User: The target is an SCP domain-containing protein from Streptomyces.

Target sequence: MTGMRRAALALGATLFAWAGPPLPMPPPYRESPSWPLPAPGPVHPRDSSPHTRPDQVRDDTAAEVVDAVNRQRAHADCRPLRLRTALNRAAQRHSADMAREQRLTHNGSDGSSPAARMRDAGYHPGYIAENIAAGPGTPESAVRTWIDSPEHRDIMLTCRYIHAGVGVAHGRGGPWWTLDLATGY

Starting minibinder sequence: QLSPDAQTAILRSIRAIDNLEDPDLRRKLLIELYNFIQEVKKIAIEENDEDDMYFAYYAEAKARKVGKKHGIKLD

This is the structural model for those sequences.
Amino acid sequence: MTGMRRAALALGATLFAWAGPPLPMPPPYRESPSWPLPAPGPVHPRDSSPHTRPDQVRDDTAAEVVDAVNRQRAHADCRPLRLRTALNRAAQRHSADMAREQRLTHNGSDGSSPAARMRDAGYHPGYIAENIAAGPGTPESAVRTWIDSPEHRDIMLTCRYIHAGVGVAHGRGGPWWTLDLATGY
Amino acid sequence: QLSPDAQTAILRSIRAIDNLEDPDLRRKLLIELYNFIQEVKKIAIEENDEDDMYFAYYAEAKARKVGKKHGIKLD
Repeated sequence: MTGMRRAALALGATLFAWAGPPLPMPPPYRESPSWPLPAPGPVHPRDSSPHTRPDQVRDDTAAEVVDAVNRQRAHADCRPLRLRTALNRAAQRHSADMAREQRLTHNGSDGSSPAARMRDAGYHPGYIAENIAAGPGTPESAVRTWIDSPEHRDIMLTCRYIHAGVGVAHGRGGPWWTLDLATGY
Repeated sequence: QLSPDAQTAILRSIRAIDNLEDPDLRRKLLIELYNFIQEVKKIAIEENDEDDMYFAYYAEAKARKVGKKHGIKLD
């Protein structure tokens, strides 16, 4: 990582005047508050087909969630999040765990933290965050639920996150959604 | 690798340039920023930095959209 990349910044003196203040440093990790588990409205059929393995999210579902999040991030001039297969695995396992245990919580039933699940899936996290929800029937409604909550919204609009993973599991009280975000280092 | 601060600065600069009222300044600054984005893309490809490639293509597309909007040729 050489000085050649730094030398290109001489062009940017005018650009920095418009960039606004430096991004705040995120905390080492962030967890959104869990909602109470209300009696949900009608639960839509499973987002995954019978052909999907329990620890895998459908590609189109993950893409739809991240596309909706990235539309919001674009308004904040944050780069789009890039999906990572390892993060999808970690997020999907957690959604399945929440559905099985009927608990909306960041800690896995095995005591795992979000960061531990990411590492177990083969991802090397730096700073991370996690949003979870139970009940929204579609990717768009899950993201809207997070946008309507200031703490969940702030997590999604943290520009320093560059990677994402998505999980969704069906079952009573569901669908059970997990959005993992990371800085990558 | 580009820092998240630098990435955000590039994207905010595209928006600020898009909003400039002076067409000569807008053209000059957009061309300069586009050339910088091309250098970022070149370095990312040379280093096989997928995260910087993903960003560079995204920033390139946003700059091209501004260029098309204002009649600025960028290649």

Every structure and binding outcome here comes from computation, not measurement.

Claim: the p.Tyr58Leu variant and the starting binder are predicted to bind the target about equally. True or false?

Expert: False; the variant is predicted to bind far worse. Tyr58, in the binder's third helix, rests against target Pro80, and with leucine there is no reliable bound arrangement. Aromatic rings stack well on proline, so the flat ring may be what matters. The starting sequence remains the working design.

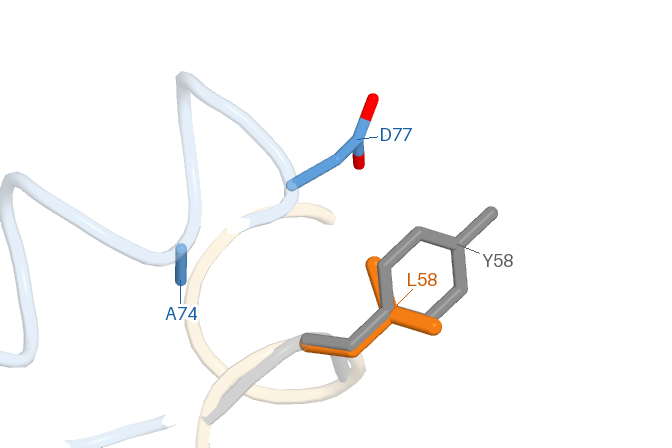
p.Tyr58Leu with target Ala74 and Asp77, the old binder overlaid on the new pose; the old side chain is gray, the new one orange and target residues blue. The close-ups each come from a single predicted structure, whose polar contacts are dashed; a bond that most other predictions lack is treated as absent in the text.

User: I would like to know how p.Tyr54Ala compares with the working design in predicted affinity.

Expert: It is predicted to outperform it by a wide margin. Tyr54, in the binder's third helix, lies against target Pro80 and Arg82. Alanine only grazes target Arg79 and Arg82, and the binder shifts position. Removing the bulky ring plausibly lets the helix settle more favorably. This variant becomes the working design.

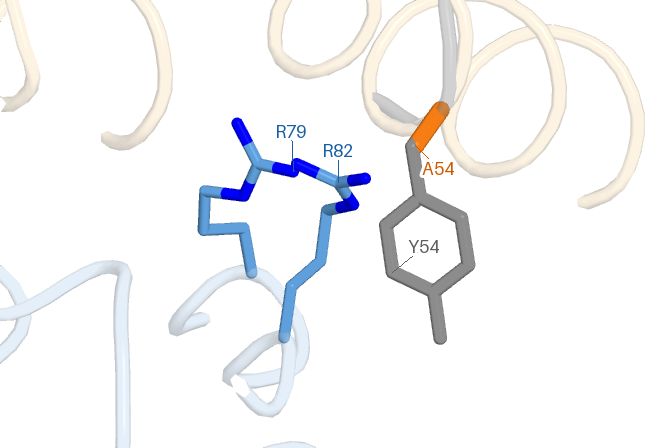
p.Tyr54Ala with target Arg79 and Arg82, the old binder overlaid on the new pose.

User: Assess whether p.Arg12Lys damages predicted binding.

Expert: It does; modelled binding suffers badly. Arg12, in the binder's first helix, leans on target Asp77, while the lysine variant has no dependable placement. Both residues are positive, so arginine's reach or broad hydrogen-bonding tip probably matters beyond charge. Arg12 stays.

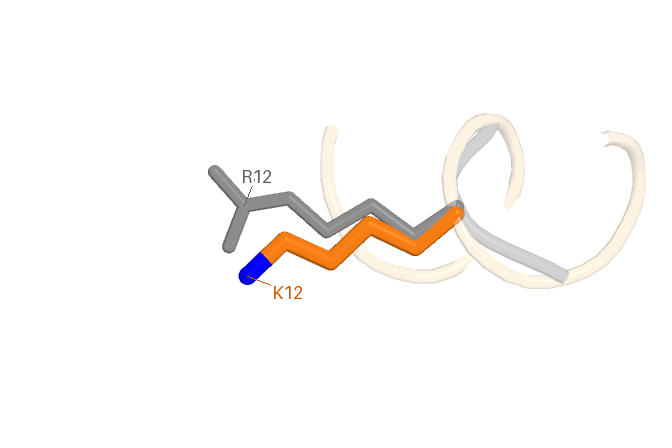
p.Arg12Lys, the old binder overlaid on the new pose, with no target residue near enough to draw.

User: How's binding affected by p.Pro4Ile + p.Thr8Arg?

Expert: Negatively, in the prediction. In the binder's first helix, Pro4 contacts target Arg160 and Ile162, and Thr8 contacts target Cys159. Ile4 instead meets target Cys159 and Arg160, while Arg8 touches target Asp77 and Cys159 and hydrogen-bonds to the Ala76 backbone.

Elsewhere, binder Glu50 loses its salt bridge to target Arg82, binder Arg15 stops packing against target Asp77, and binder Asp51 moves its packing from target His163 to Ile162. Those losses may outweigh the gains, though neither replacement can be blamed individually. Both are dropped.

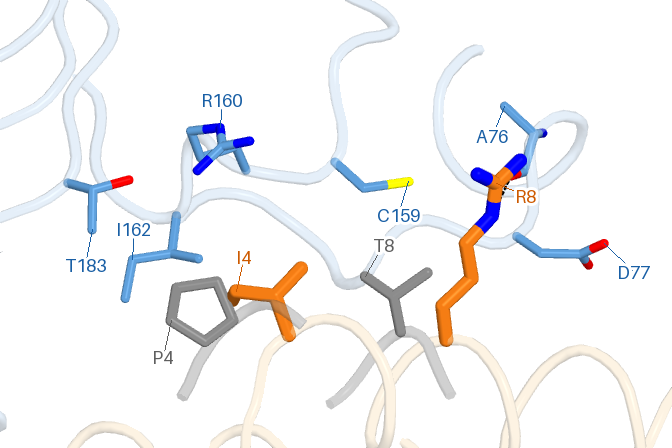
p.Pro4Ile + p.Thr8Arg with target Ala76, Asp77, Cys159, Arg160, Ile162 and Thr183.

User: If p.Ser3Val + p.Tyr58Ala were the only difference from the working design, would binding remain the same?

Expert: No, it would be expected to decrease sharply. Ser3, in a binder loop, has no lasting target contact, whereas alanine at binder position 58 removes the ring that meets target Pro80. No convincing complex emerges. The earlier leucine result makes the missing ring the likelier cause, but valine may contribute. Neither is kept.

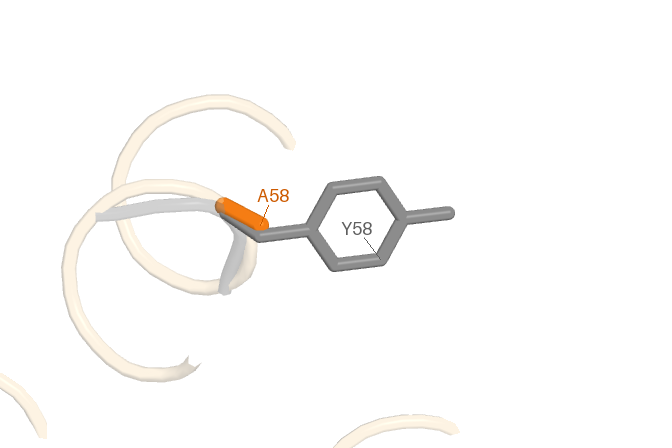
p.Tyr58Ala, the old binder overlaid on the new pose, with no target residue near enough to draw.

User: Claim: p.Asp51Gln and the working design bind about equally. True or false?

Expert: False; computed binding is far worse. Asp51, in the binder's third helix, makes a backbone hydrogen bond with target Arg79, a salt bridge with Arg82, and both a hydrogen bond and packing contact with His163. The glutamine variant cannot be placed reliably. Being longer and neutral, glutamine probably fits this network poorly. Asp51 stays.

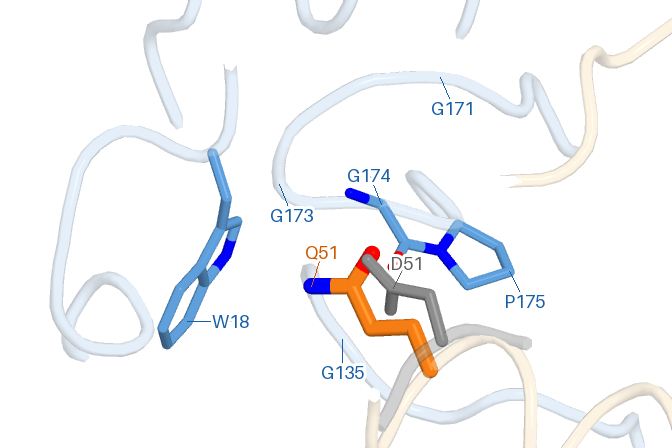
p.Asp51Gln with target Trp18, Gly135, Gly171, Gly173, Gly174 and Pro175, the old binder overlaid on the new pose.

User: How does p.Asp5Gln + p.Thr8Leu compare with the working design in affinity?

Expert: It falls far short in the prediction. Both positions are in the binder's first helix, where Asp5 has no regular partner and Thr8 sits against target Cys159. After the replacements, the docking is uncertain. Leucine might crowd a spot suited to threonine, but its effect is not separated from the loss of charge. Both are discarded.

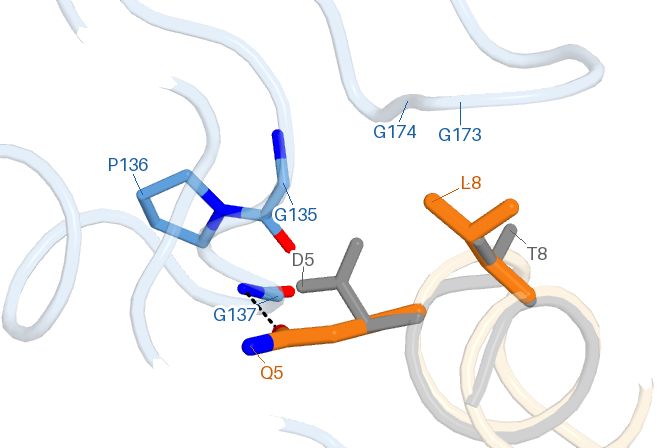
p.Asp5Gln + p.Thr8Leu with target Gly135, Pro136, Gly137, Gly173 and Gly174, the old binder overlaid on the new pose.

User: Assess whether p.Gln1Lys damages binding.

Expert: It doesn't; predicted binding is about stable. Gln1, at the binder's N-terminus, only brushes target Pro40, and lysine makes no persistent contact here, so little seems to be lost or gained. The working design is unchanged.

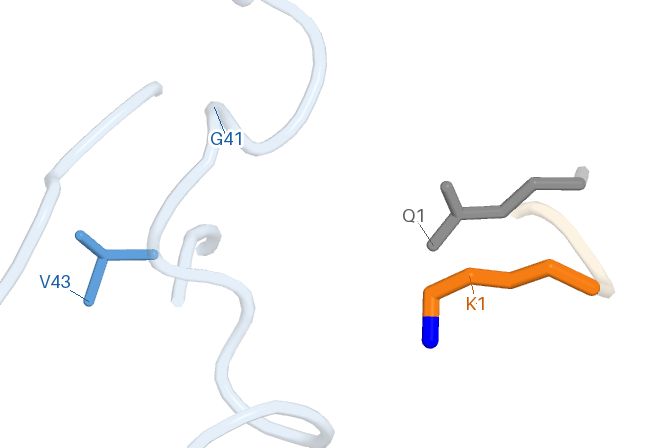
p.Gln1Lys with target Gly41 and Val43.

User: How's binding affected by p.Leu11Lys?

Expert: Very negatively, as modelled. Leu11, in the binder's first helix, nestles against target Asp77, Cys78 and Arg79. With lysine, no trustworthy bound position is found. A likely reason is that a positive charge replaces a hydrophobic contact next to the target's own positive Arg79. Leu11 stays.

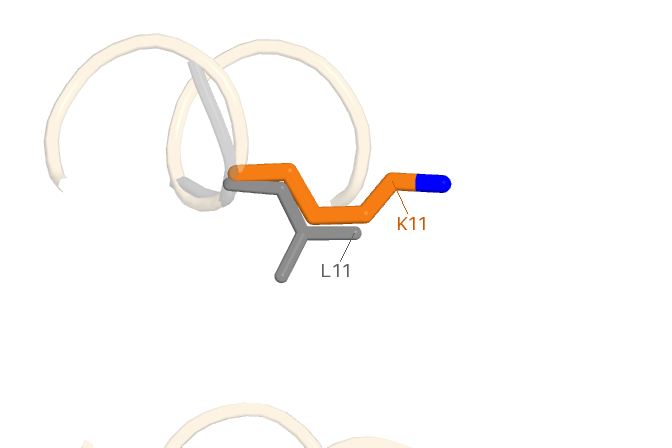
p.Leu11Lys, the old binder overlaid on the new pose, with no target residue near enough to draw.

User: If p.Arg12Phe were the only difference, would binding remain the same?

Expert: No, predicted binding would drop steeply. The binder gives up the arginine that meets target Asp77 and has no well-defined placement. Neither aromatic bulk nor lysine's charge substitutes, which suggests that this position needs arginine's combination of shape and polarity. Arg12 is retained.

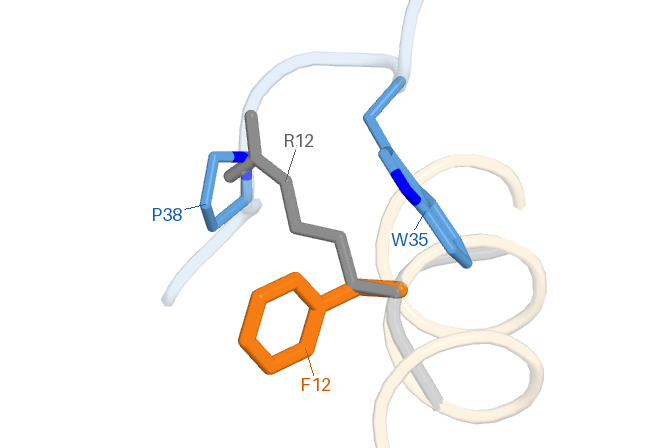
p.Arg12Phe with target Trp35 and Pro38, the old binder overlaid on the new pose.

User: Claim: p.Ser3Ala + p.Ala54Asp and the working design bind about equally. True or false?

Expert: False; the variant is predicted to bind worse. Binder position 3 holds no steady contact either way. At binder position 54, alanine's glancing contacts give way to a salt bridge with target Arg82, so the contacts alone don't explain the decline. Binder Glu50 and Asp51 already pair with that arginine, and a third acid might repel them, but the aspartate is not tested alone. Neither replacement is kept.

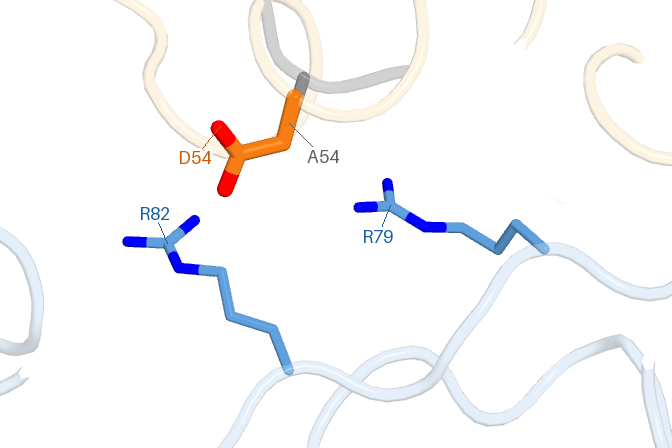
p.Ala54Asp with target Arg79 and Arg82.

User: I would like to know how p.Gln1Ser compares with the working design.

Expert: It matches it closely in computed affinity. Serine loses the binder terminus's faint touch on target Pro40, while binder Asp51 gains packing against target Ile162. Neither difference appears to count for much, and serine is not carried forward.

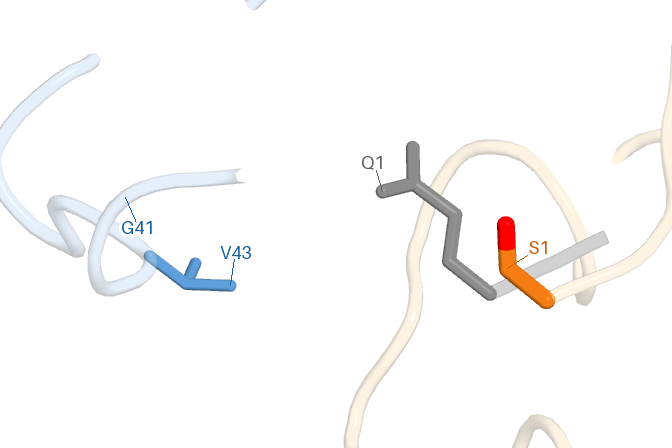
p.Gln1Ser with target Gly41 and Val43.

User: Assess whether p.Val40Leu + p.Asn48Asp damages binding.

Expert: It doesn't; modelled binding holds about level. Position 40, in the binder's second helix, has no stable target partner before or after. Binder loop residue Asn48 skims target His44, a contact aspartate does not maintain. Binder Gln7 gains a hydrogen bond to target Arg79 without evident net benefit. The working design stays as it is.

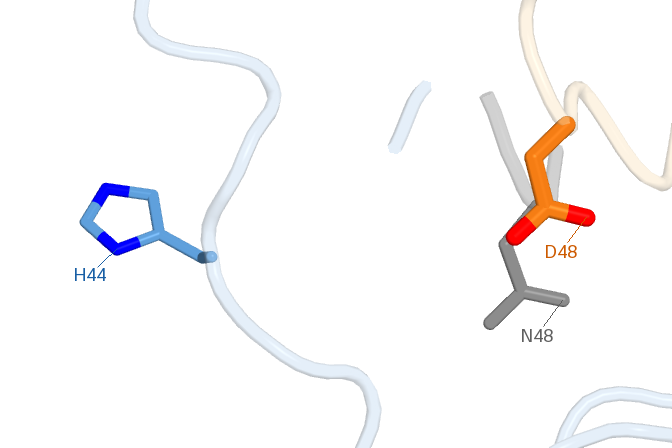
p.Asn48Asp with target His44.

User: How's binding affected by p.Tyr58Leu now that the binder carries Ala54?

Expert: Very negatively again, by prediction. Binder Tyr58 still lies on target Pro80, and leucine again leaves no credible complex. The apparent need for the ring holds with either tyrosine or alanine at binder position 54. Tyr58 stays.

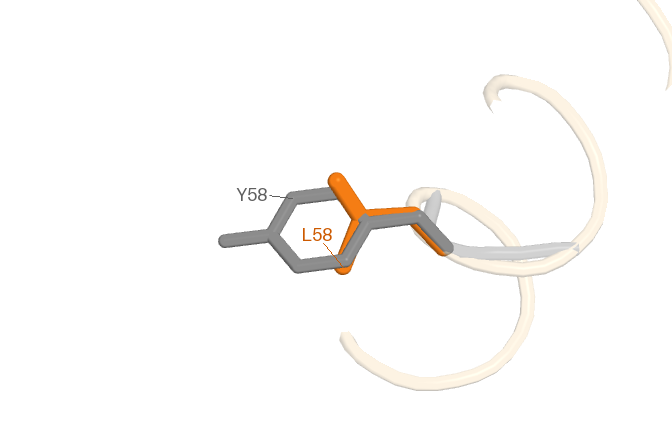
p.Tyr58Leu, the old binder overlaid on the new pose, with no target residue near enough to draw.

User: If p.Asp5Tyr + p.Glu47Asp were the only difference, would binding remain the same?

Expert: No, it would be expected to fall greatly. Binder positions 5 and 47, in the first and second helices, make no sustained target contact in either design, so the contacts don't explain this. Both variants that remove Asp5 fare badly, hinting at a role for its charge, but each includes another replacement. The pair is dropped.

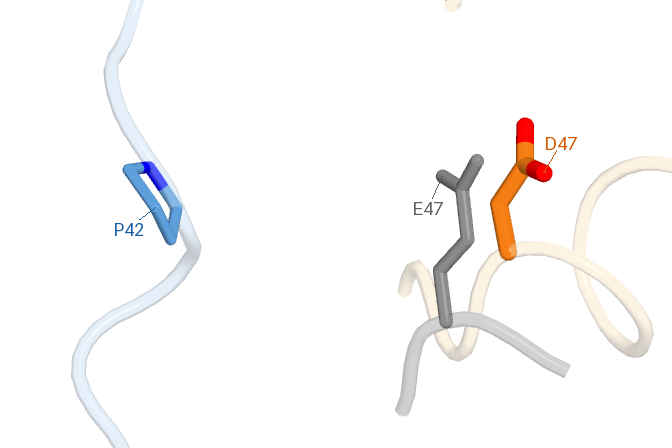
p.Glu47Asp with target Pro42.

User: Claim: p.Gln1Lys + p.Gln7Ser and the working design bind about equally. True or false?

Expert: False; the variant is predicted to bind better. Binder Lys1 now rests on target Pro40, which glutamine only brushes. In the binder's first helix, Gln7 lightly touches target Arg79 and Ile162, and serine keeps just the light touch on Arg79.

Lysine alone makes little difference, so the smaller residue at position 7 seems to help, either by itself or together with lysine. Both replacements enter the working design.

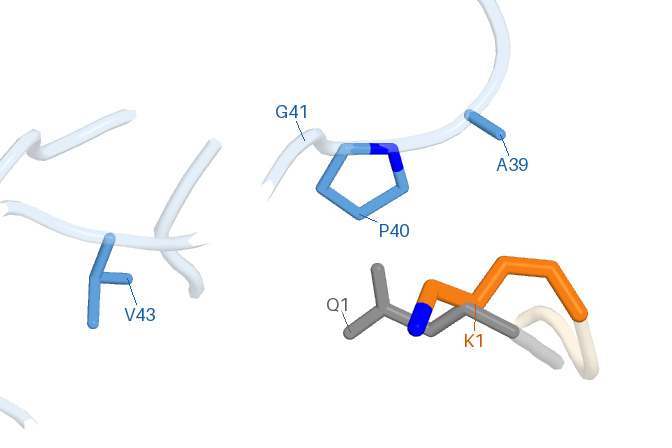
p.Gln1Lys with target Ala39, Pro40, Gly41 and Val43.

User: How does p.Lys1Leu + p.Ala54Leu compare with this working design?

Expert: It falls short in predicted affinity. Binder Leu1 loses the contact with target Pro40, while Leu54 presses on target Pro80 and Arg82, where alanine hardly reaches Arg82.

The binder shifts. Its Asp5 gains a salt bridge to target Arg160 and a hydrogen bond to the target's Leu23 backbone, its Thr8 leaves target Cys159 for Leu23, and its Pro4 loses target Ile162. Bulk at position 54 may displace the binder, consistent with the tyrosine result, though losing Lys1 could also matter. Neither replacement is kept.

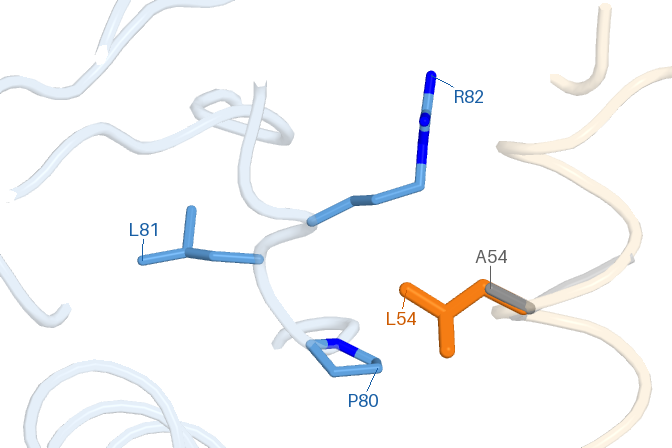
p.Ala54Leu with target Pro80, Leu81 and Arg82, the old binder overlaid on the new pose.

User: Which design is best overall?

Expert: The one carrying p.Gln1Lys + p.Gln7Ser + p.Tyr54Ala. Its interface is modelled with confidence, and it is predicted to bind far better than the start.

Final sequence: KLSPDASTAILRSIRAIDNLEDPDLRRKLLIELYNFIQEVKKIAIEENDEDDMAFAYYAEAKARKVGKKHGIKLD

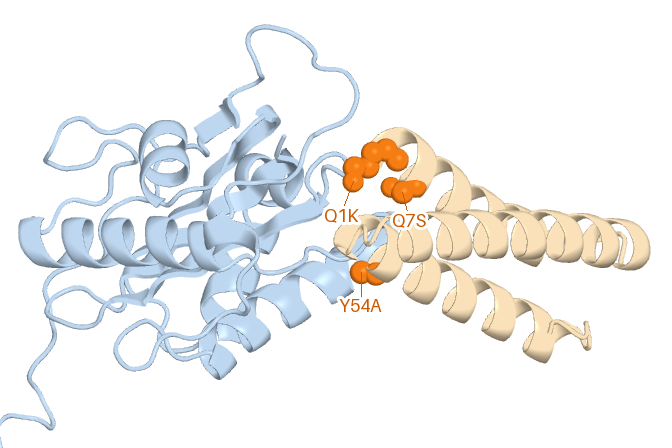
The whole final complex, target pale blue and binder pale orange, with side chains that differ from the start as orange spheres.

User: What does this target want from a binder?

Expert: The predictions favor two helices lying against the target loop from Asp77 to Arg82 and the nearby stretch from Cys159 to His163.

On the binder's first helix, they favor hydrophobic Leu11 against target Asp77, Cys78 and Arg79, and two arginines at target Asp77. Of these, Arg15 forms the salt bridge, while Arg12 also hydrogen-bonds to the target's Ala76 backbone. Compact Pro4 meets target Arg160 and Ile162, and Thr8 meets target Cys159. Small Ser7 is favored in combination with terminal Lys1, which reaches target Pro40.

On the binder's third helix, they favor acidic Glu50 and Asp51 at target Arg82, with Asp51 also bonding to target Arg79 and His163. Aromatic Phe55 and Tyr58 cover target Arg79 and Pro80 respectively, and position 54 does best as a small alanine. The roles of binder Arg15, Glu50 and Phe55 rest on modelled contacts alone.

The predictions argue against lysine at binder position 11, lysine or phenylalanine at 12, glutamine at 51, tyrosine at 54 and losing the ring at 58. Paired replacements also suggest caution about enlarging binder positions 4 and 8, removing Asp5, or putting leucine or an acid at 54. An added contact can accompany weaker predicted binding, so each is best judged by how the whole interface responds.